Biochemist: The target is a Streptomyces polyketide cyclase, or possibly one domain of it: MSWTNTAVIQAPAATVWNIVSDVTSWPDFLPTMQRVTRVDQGPLRLGSSAMVKQPLQRSALWTVTDYEPNTSFVWESHRKNITMTGIHIVKDLGHCCENTLCLEVKGTGARFAKTTMGFMFQRVLVSESKAFARYALQRKAITDGDITERDWKRG

The starting design is a 64-residue minibinder: MSEIELTPEDVEFFREVFVDDNNTGAEAFALLPDEYSDELGFTDEEAERALAVASALKKAFRKQ

Co-folded model of the target and the binder:
């Protein structure tokens, strides 16, 4: 079972990729992330992992299983009978980009997730997509010199 | 009022993914539409469904 959201962001692909791949910063702007703690150090790469805490969910280890620099990563969380997969793709369109978020759920009760809870997962993906876009536009404005780091943190 | 019937598989899925300690997670889930409705963009129908699911989970957890 999977849910997907794609949004066009009026910011360079590199700006968006730097935000998407810096997972420890996500709690700063994603309302759905309480804590993300890297286990390894350095830039995100194949085999990188983090402990992730979201509202209503158990803290879980997510491990990068596929990584394409500046383009995409896939990470997975394995539970007793369930595997959850997060997919992040940034497609360069020149002056702007597409940011795609995909969640896959496999295992026991995946049908329950689709029929009973699927609207919640879709709404979470839409909310996260909007937050990535807002944050990317703020970071672009700082880089372009339109505002300062202090200005957006005063919010 | 529509009630949602949960299978044992449904309860196990929720226990594996959505709850820190079973009961606290179900209670927090019932509040999610009110606390995050504007940010998550829930329709009134979706918020009602979330509450119905939370109610069914509370029943399932109390019977354990």
């Amino acid at each position: 079972m999977s849910w997907t959201n794609t949004a066009v962001i009026q910011a360079p692909a590199a700006t968006v990729w730097n935000i998407v791949s810096d997972v420890t910063s996500w709690p700063d702007f994603l309302p759905t992330m309480q804590r993300v703690t890297r286990v390894d150090q350095g830039p995100l790469r194949l085999g990188s992992s983090a402990m992730v805490k979201q509202p209503l969910q158990r803290s879980a280890l997510w491990t990068v299983t596929d990584y394409e620099p500046n383009t995409s990563f896939v990470w997975e969380s394995h539970r007793k009978n369930i595997t959850m997969t997060g997919i992040h793709i940034v497609k360069d369109l020149g002056h702007c980009c597409e940011n795609t978020l995909c969640l896959e759920v496999k295992g026991t009760g995946a049908r329950f997730a689709k029929t009973t809870m699927g609207f919640m997962f879709q709404r979470v993906l839409v909310s996260e997509s909007k937050a990535f876009a807002r944050y990317a536009l703020q970071r672009k404005a700082i880089t372009d010199g339109d505002i300062t780091e202090r200005d957006w943190k005063r919010g | 009022m529509s009630e949602i019937e949960l299978t044992p598989e449904d309860v196990e899925f929720f226990r594996e993914v959505f709850v820190d300690d079973n009961n606290t997670g179900a209670e927090a889930f019932a509040l999610l539409p009110d606390e995050y409705s504007d940010e998550l963009g829930f329709t009134d129908e979706e918020a009602e469904r979330a509450l119905a699911v939370a109610s069914a989970l509370k029943k399932a957890f109390r019977k354990q």

Where do they meet?

Structural biologist: The binder's three helices cover a largely hydrophobic helical stretch of the target, from Phe112 to Val124, plus nearby strands and loops around Leu56, Arg58 and Asn81. All structures and outcomes here are computed, and none is measured.

Biochemist: What does Val17Lys do in the binder's first helix?

Structural biologist: Val17 rests on target Met84 and shares a backbone hydrogen bond with target Arg58. The variant ranks lower than the starting design, which remains the reference, our best so far. Its placement is uncertain, but a charge probably suits this greasy spot poorly.

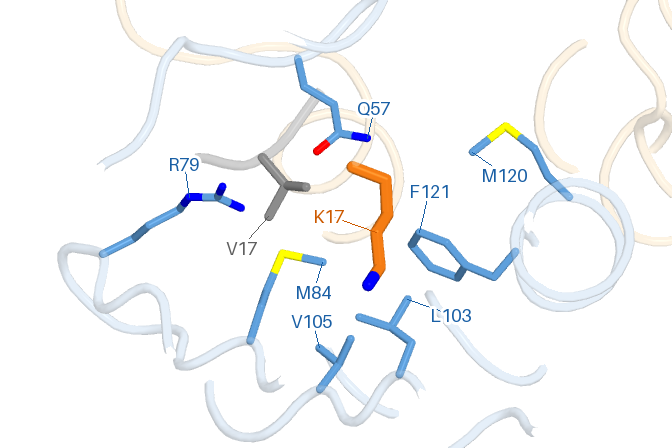
Val17Lys overlaid on the earlier pose near target Met84 and Phe121, with old side chains gray, new ones orange and target residues blue. Here and below, any dashes link polar atoms that lie close in one sampled model; the text counts only contacts that most of the models share.

Biochemist: And Glu9Asp, just before that helix?

Structural biologist: Glu9 lies against target Thr108. The variant scores level with the reference and is not kept. Aspartate still reaches Thr108, so the extra length seems unimportant.

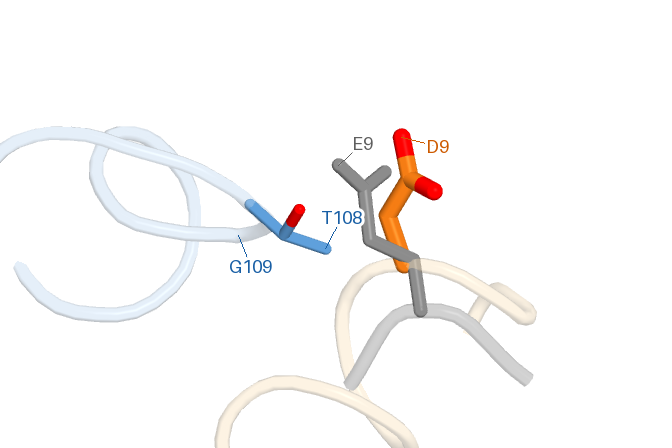
Glu9Asp beside target Thr108 and Gly109.

Biochemist: What about Phe13Gln, Glu16Gln and Leu40Phe together?

Structural biologist: Phe13 nestles among target Ile82, Val105, Gly109, Phe112 and Ala113. Glu16 hydrogen-bonds to target Asn81, and Leu40, in the second helix, touches target Arg123 and Val124. The combination is expected to hurt. No reliable pose emerges; a polar group in Phe13's hydrophobic pocket is one suspect.

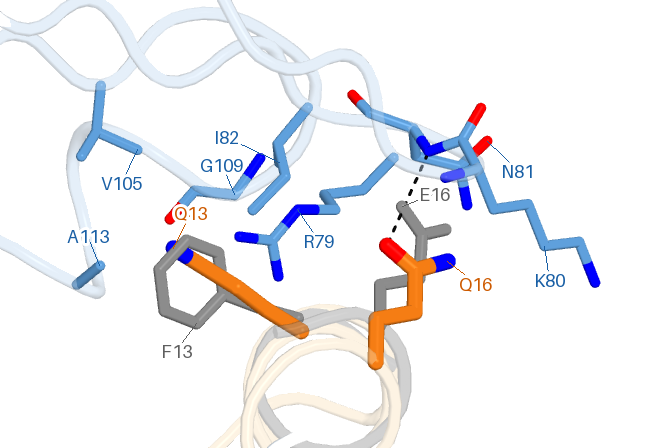
Phe13Gln and Glu16Gln near target Asn81, Ile82 and Val105.

Biochemist: Suppose Leu40Phe comes with Glu12Met and Arg49Ser.

Structural biologist: Besides Leu40, that changes Glu12, which grazes target Asn81, and Arg49, which hydrogen-bonds from the third helix to the target backbone at Thr115 and Thr116. The ranking is about unchanged, so the reference stays. With the pose in doubt, this is weak evidence that those contacts are dispensable.

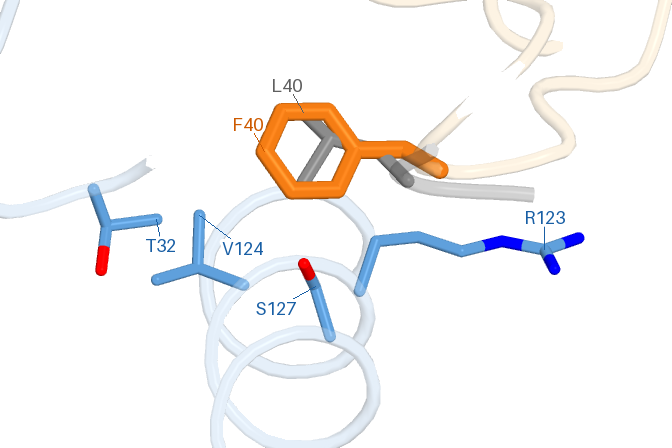
Leu40Phe near target Arg123 and Val124.

Biochemist: How does Leu32Lys fare?

Structural biologist: Leu32, in the second helix, leans on target Leu56 and Met120. The variant ties with the reference and is set aside. Lysine finds no lasting partner, but binder Phe14 now meets target Phe112 and Met117, and binder Tyr36 meets Leu56, perhaps compensating.

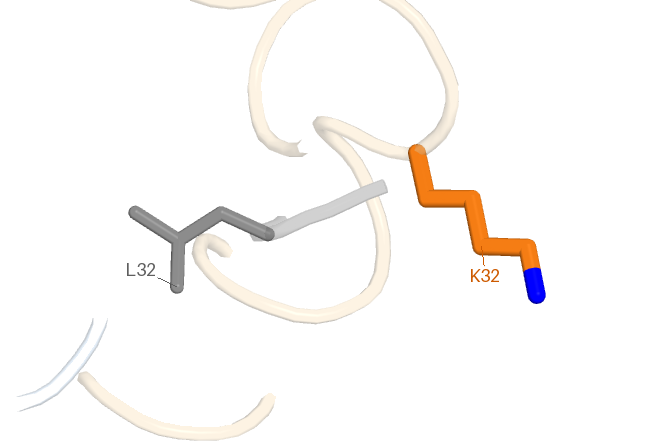
Leu32Lys, with the old binder overlaid on the new pose and no target residue close enough to draw.

Biochemist: Take Phe13His, Asn22Asp and Arg49Asn.

Structural biologist: Phe13 fills its pocket, Arg49 holds the target backbone, and the loop residue Asn22 has no regular partner. This scores below the reference. The pose is unreliable, though a more polar ring or a shorter reach at 49 could be responsible.

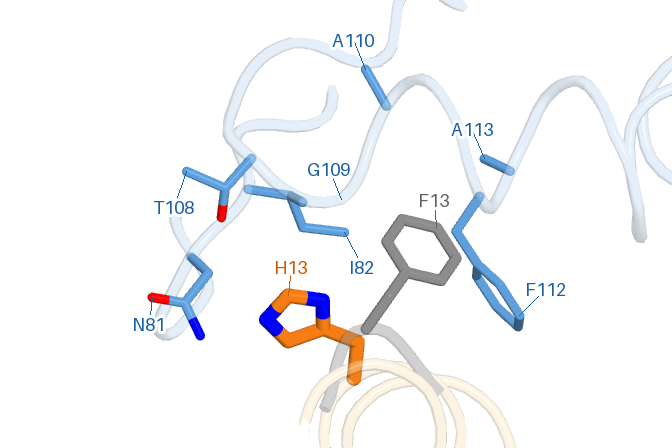
Phe13His near target Ile82, Phe112 and Ala113.

Biochemist: What happens with Glu39Ile?

Structural biologist: Glu39, in the second helix, sits against target Pro31. The variant ranks higher and becomes the reference. Isoleucine keeps that contact, and a nonpolar side chain plausibly suits the proline ring better than a carboxylate. The gain comes despite binder Gly41 losing its backbone hydrogen bond to target Arg123.

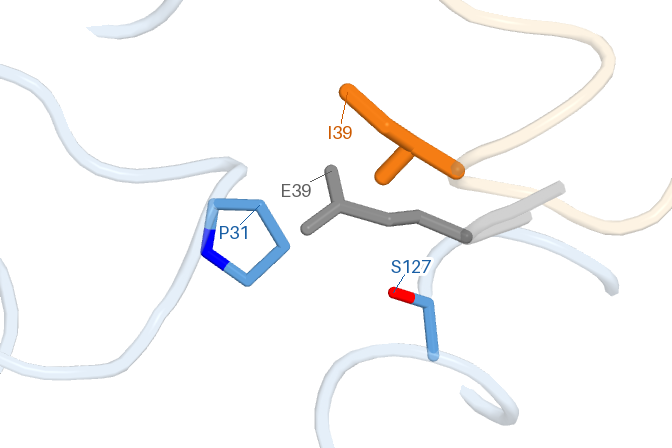
Glu39Ile beside target Pro31 and Ser127.

Biochemist: And Asp10Asn?

Structural biologist: Asp10, in the first helix, touches target Phe112. The substitution is expected to hurt in this background. The model cannot place the variant with confidence, and the contacts offer no explanation.

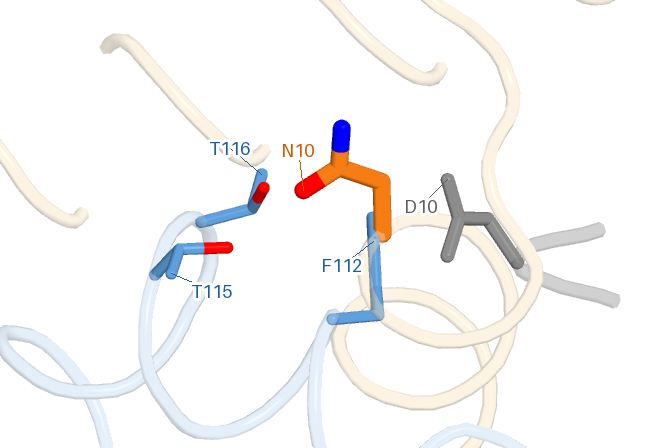
Asp10Asn overlaid on the earlier pose near target Phe112 and Thr116.

Biochemist: What about Phe13Leu alone?

Structural biologist: In this reference, Phe13 also reaches target Phe121. Leucine ranks lower. There is no trustworthy pose, but this isolates the position: hydrophobicity alone seems insufficient, and the pocket probably prefers a large, flat ring.

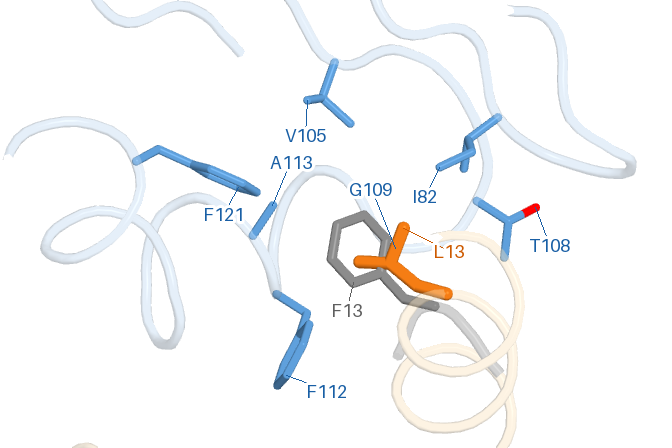
Phe13Leu among target Ile82, Val105, Phe112 and Phe121.

Biochemist: Then Phe13Met, Phe18Ile and Asp21Glu?

Structural biologist: Along with Phe13 in its pocket, that replaces Phe18, which lies on target Met117, Met120 and Phe121, and Asp21, which skims target Arg58. The variant scores far below the reference. Its position is unresolved; losing both rings may leave the hydrophobic surface poorly filled.

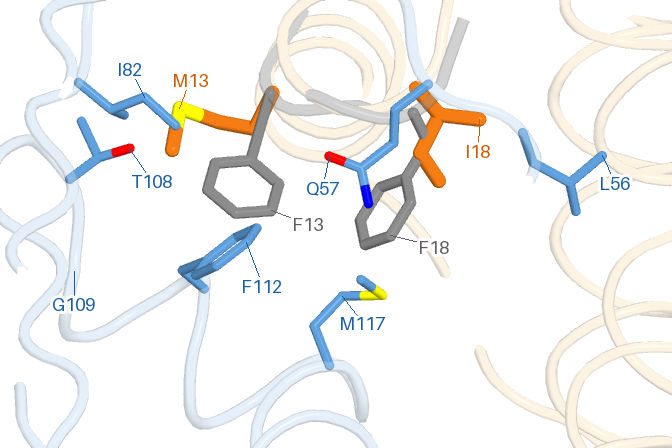
Phe13Met and Phe18Ile near target Leu56, Ile82, Phe112 and Met117.

Biochemist: And Phe13His, Phe18Tyr and Ala28Ile?

Structural biologist: The same phenylalanines change, plus Ala28, which only brushes target Leu56. This ranks far lower, without a dependable pose. Both replacement rings bring polar atoms to nonpolar surroundings, a possible cause, although the bulkier isoleucine could contribute.

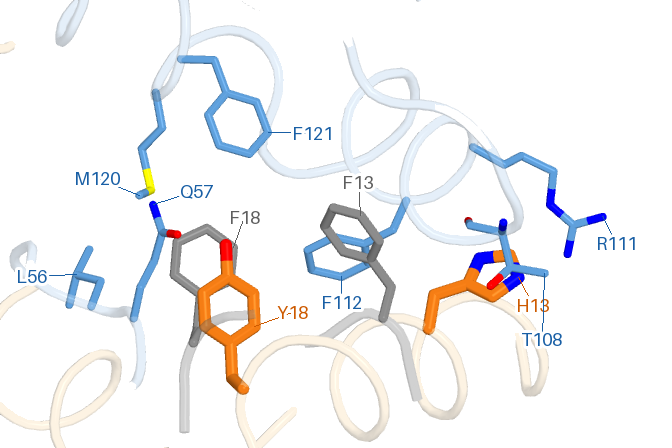
Phe13His and Phe18Tyr near target Phe112, Met120 and Phe121.

Biochemist: How about Leu6Met, Ile39Phe and Phe42Leu?

Structural biologist: Leu6 touches target Phe112, Ile39 touches Pro31, and Phe42, in the loop after the second helix, covers target Phe119, Met120 and Arg123. The set is expected to hurt. All stay hydrophobic, so shape may matter, but the uncertain pose leaves that open.

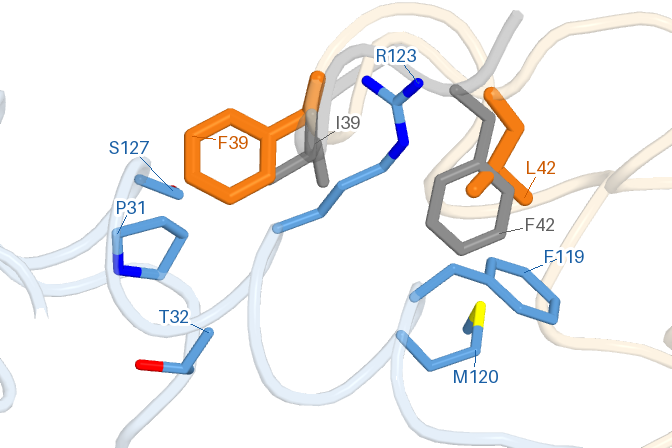
Phe42Leu and Ile39Phe near target Pro31, Phe119 and Arg123.

Biochemist: What does Asp10Trp do?

Structural biologist: It replaces the small acid next to target Phe112, and scores below the reference. No convincing pose appears, and the indole may be too bulky here.

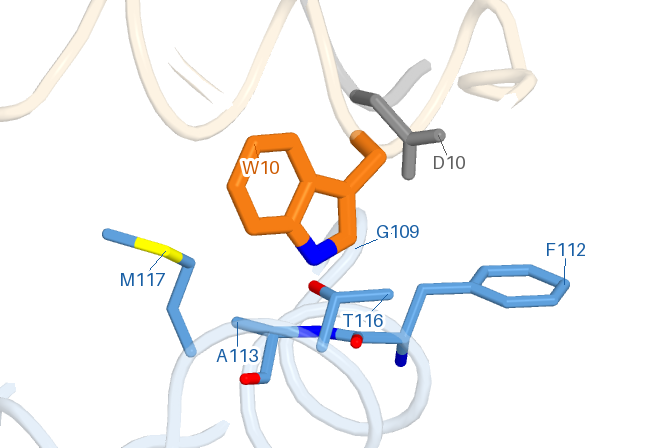
Asp10Trp near target Phe112, Ala113 and Thr116.

Biochemist: Consider Asp10Asn with Asp20Ser and Asp38Lys.

Structural biologist: Asp10 touches Phe112, Asp20 grazes target Gln57 and Arg58, and Asp38 has no stable contact. The variant scores above the reference and replaces it. Asn10 stays on Phe112, Ser20 skims Arg58, and Lys38 remains free. Binder Glu12 gains a hydrogen bond to target Asn81, and binder Phe13 a backbone one to target Thr108. Since Asp10Asn alone ranks lower, the benefit apparently depends on one or both companions.

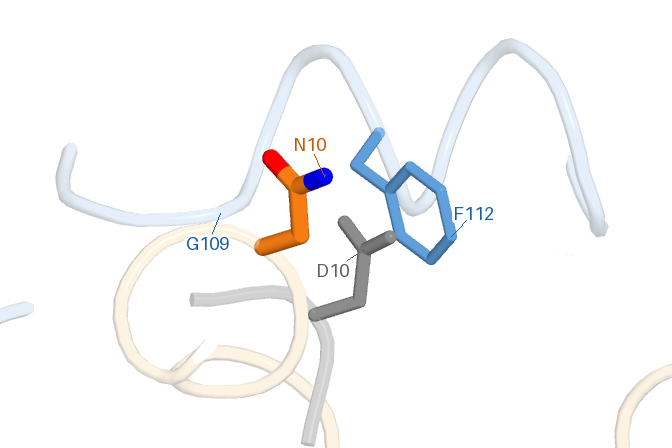
Asp10Asn beside target Gly109 and Phe112.

Biochemist: What of Phe14Leu, Val19His and Leu51Asn?

Structural biologist: Phe14 spans target Phe112, Ala113 and Met117, Val19's backbone hydrogen-bonds to target Arg58, and Leu51, in the third helix, has no consistent target contact. Together they are expected to hurt greatly. Leu14 retains only Phe112, His19 touches Arg58 without the bond, and the newly gained bonds to Asn81 and Thr108 disappear. Thinner packing and lost hydrogen bonds probably both count.

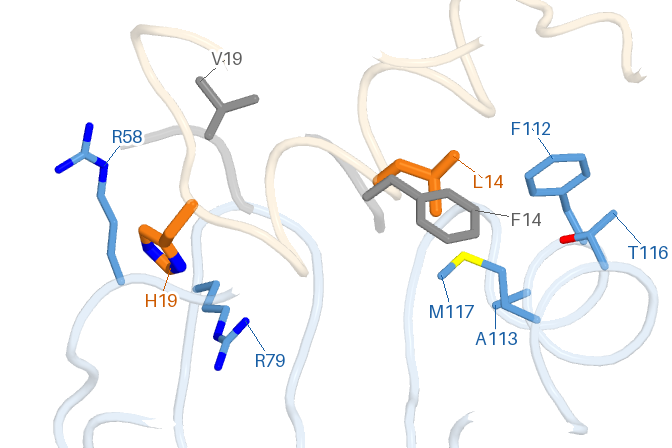
Phe14Leu and Val19His near target Arg58, Phe112 and Met117.

Biochemist: And Ile4Gln, Glu9Gln and Glu12Ala?

Structural biologist: Ile4 rests on target Phe112, Glu9 shares a backbone hydrogen bond with target Gly109, and Glu12 bonds to Asn81 and touches Thr108. The variant ranks higher, and all three carry forward. Gln9 keeps its bond and adds packing on Thr108, while Gln4 lets go and Ala12 makes only glancing contact. These contacts hardly explain the gain, and no substitution can be singled out.

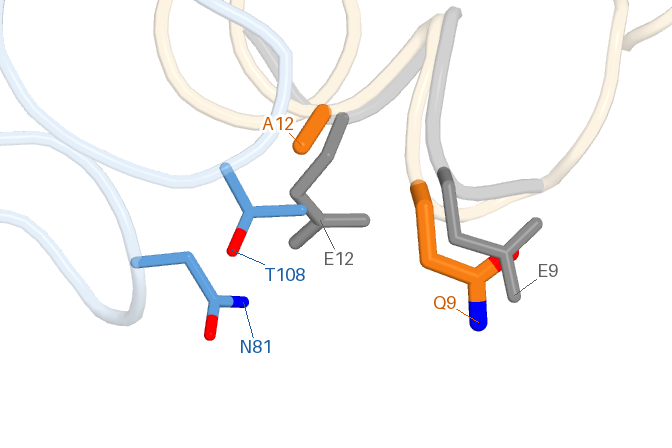
Glu9Gln and Glu12Ala near target Asn81 and Thr108.

Biochemist: What about Glu46Arg, in the third helix?

Structural biologist: Glu46 lies on target Phe119 and forms a salt bridge with target Arg123. The variant falls far below the reference in score. Its pose is doubtful, but reversing the charge presumably turns attraction into repulsion.

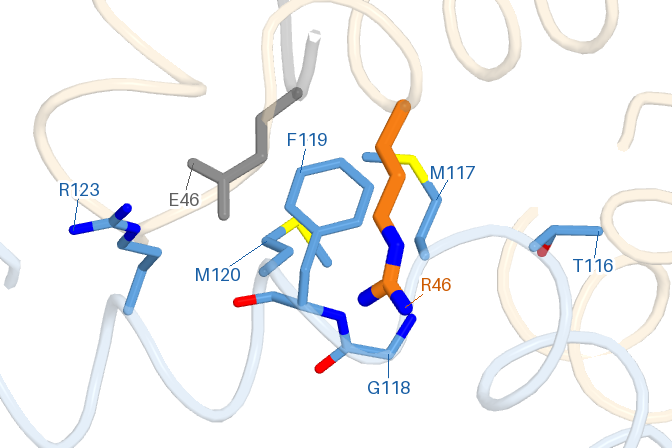
Glu46Arg overlaid on the earlier pose near target Phe119 and Arg123.

Biochemist: Take Val17Leu, Val19Glu and Ala50Met.

Structural biologist: Val17 touches target Gln57, both valines make backbone hydrogen bonds to Arg58, and Ala50 sits on target Met117. This ranks much lower. Leu17 adds target Met84 and Phe121, and Met50 adds target Phe119 and Met120, but both bonds to Arg58 vanish, as does binder Glu16's to target Arg79. Larger side chains may push the backbones out of register.

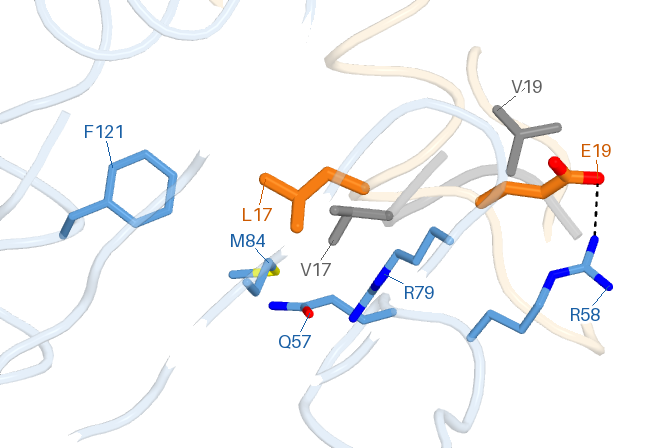
Val17Leu and Val19Glu near target Gln57, Arg58 and Met84.

Biochemist: And Asn22Glu?

Structural biologist: Asn22 has no persistent target contact. The substitution is expected to help, and it is kept. Glutamate has no partner either, but nearby binder Ser20 now settles against target Arg58. The effect may be indirect, through loop shape or attraction to this basic region.

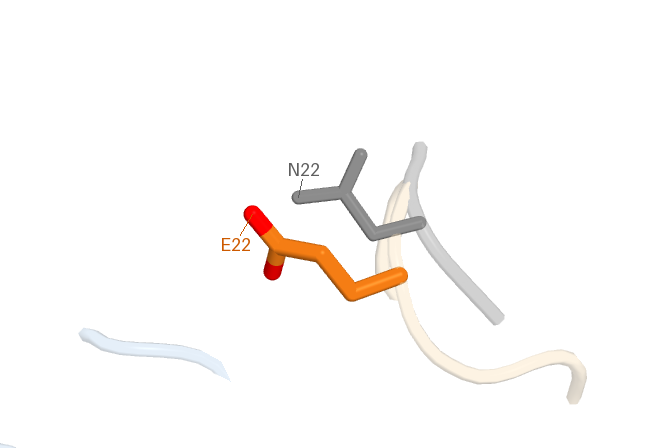
Asn22Glu, with no target residue close enough to draw.

Biochemist: Which design comes out best overall?

Structural biologist: That one, carrying Ile4Gln, Glu9Gln, Asp10Asn, Glu12Ala, Asp20Ser, Asn22Glu, Asp38Lys and Glu39Ile. It ranks far above the start, with a confidently predicted interface. Its sequence is: MSEQELTPQNVAFFREVFVSDENTGAEAFALLPDEYSKILGFTDEEAERALAVASALKKAFRKQ

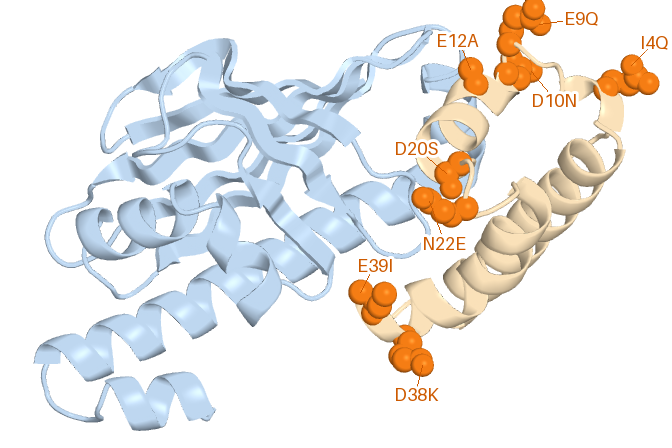
The whole final complex, with the target pale blue, the binder pale orange and side chains that differ from the start as orange spheres.

Biochemist: So what does this target want from a binder?

Structural biologist: The predictions favor phenylalanine at binder position 13, against target Ile82, Val105 and Phe121, and an acid at 46, facing target Arg123. They also favor isoleucine over glutamate at 39, beside target Pro31, and glutamate over asparagine at 22. Evidence for phenylalanines at 14, 18 and 42 comes only from combined substitutions.

Polar contacts complete the modelled interface: binder Val17's backbone pairs with target Arg58, binder Glu16 bonds around target Asn81, and binder Arg49 reaches the backbone of the target helix. The predictions argue against smaller or polar residues at 13, tryptophan at 10, a positive charge at 17 or 46, and extra packing that comes at the expense of the backbone bonds to Arg58.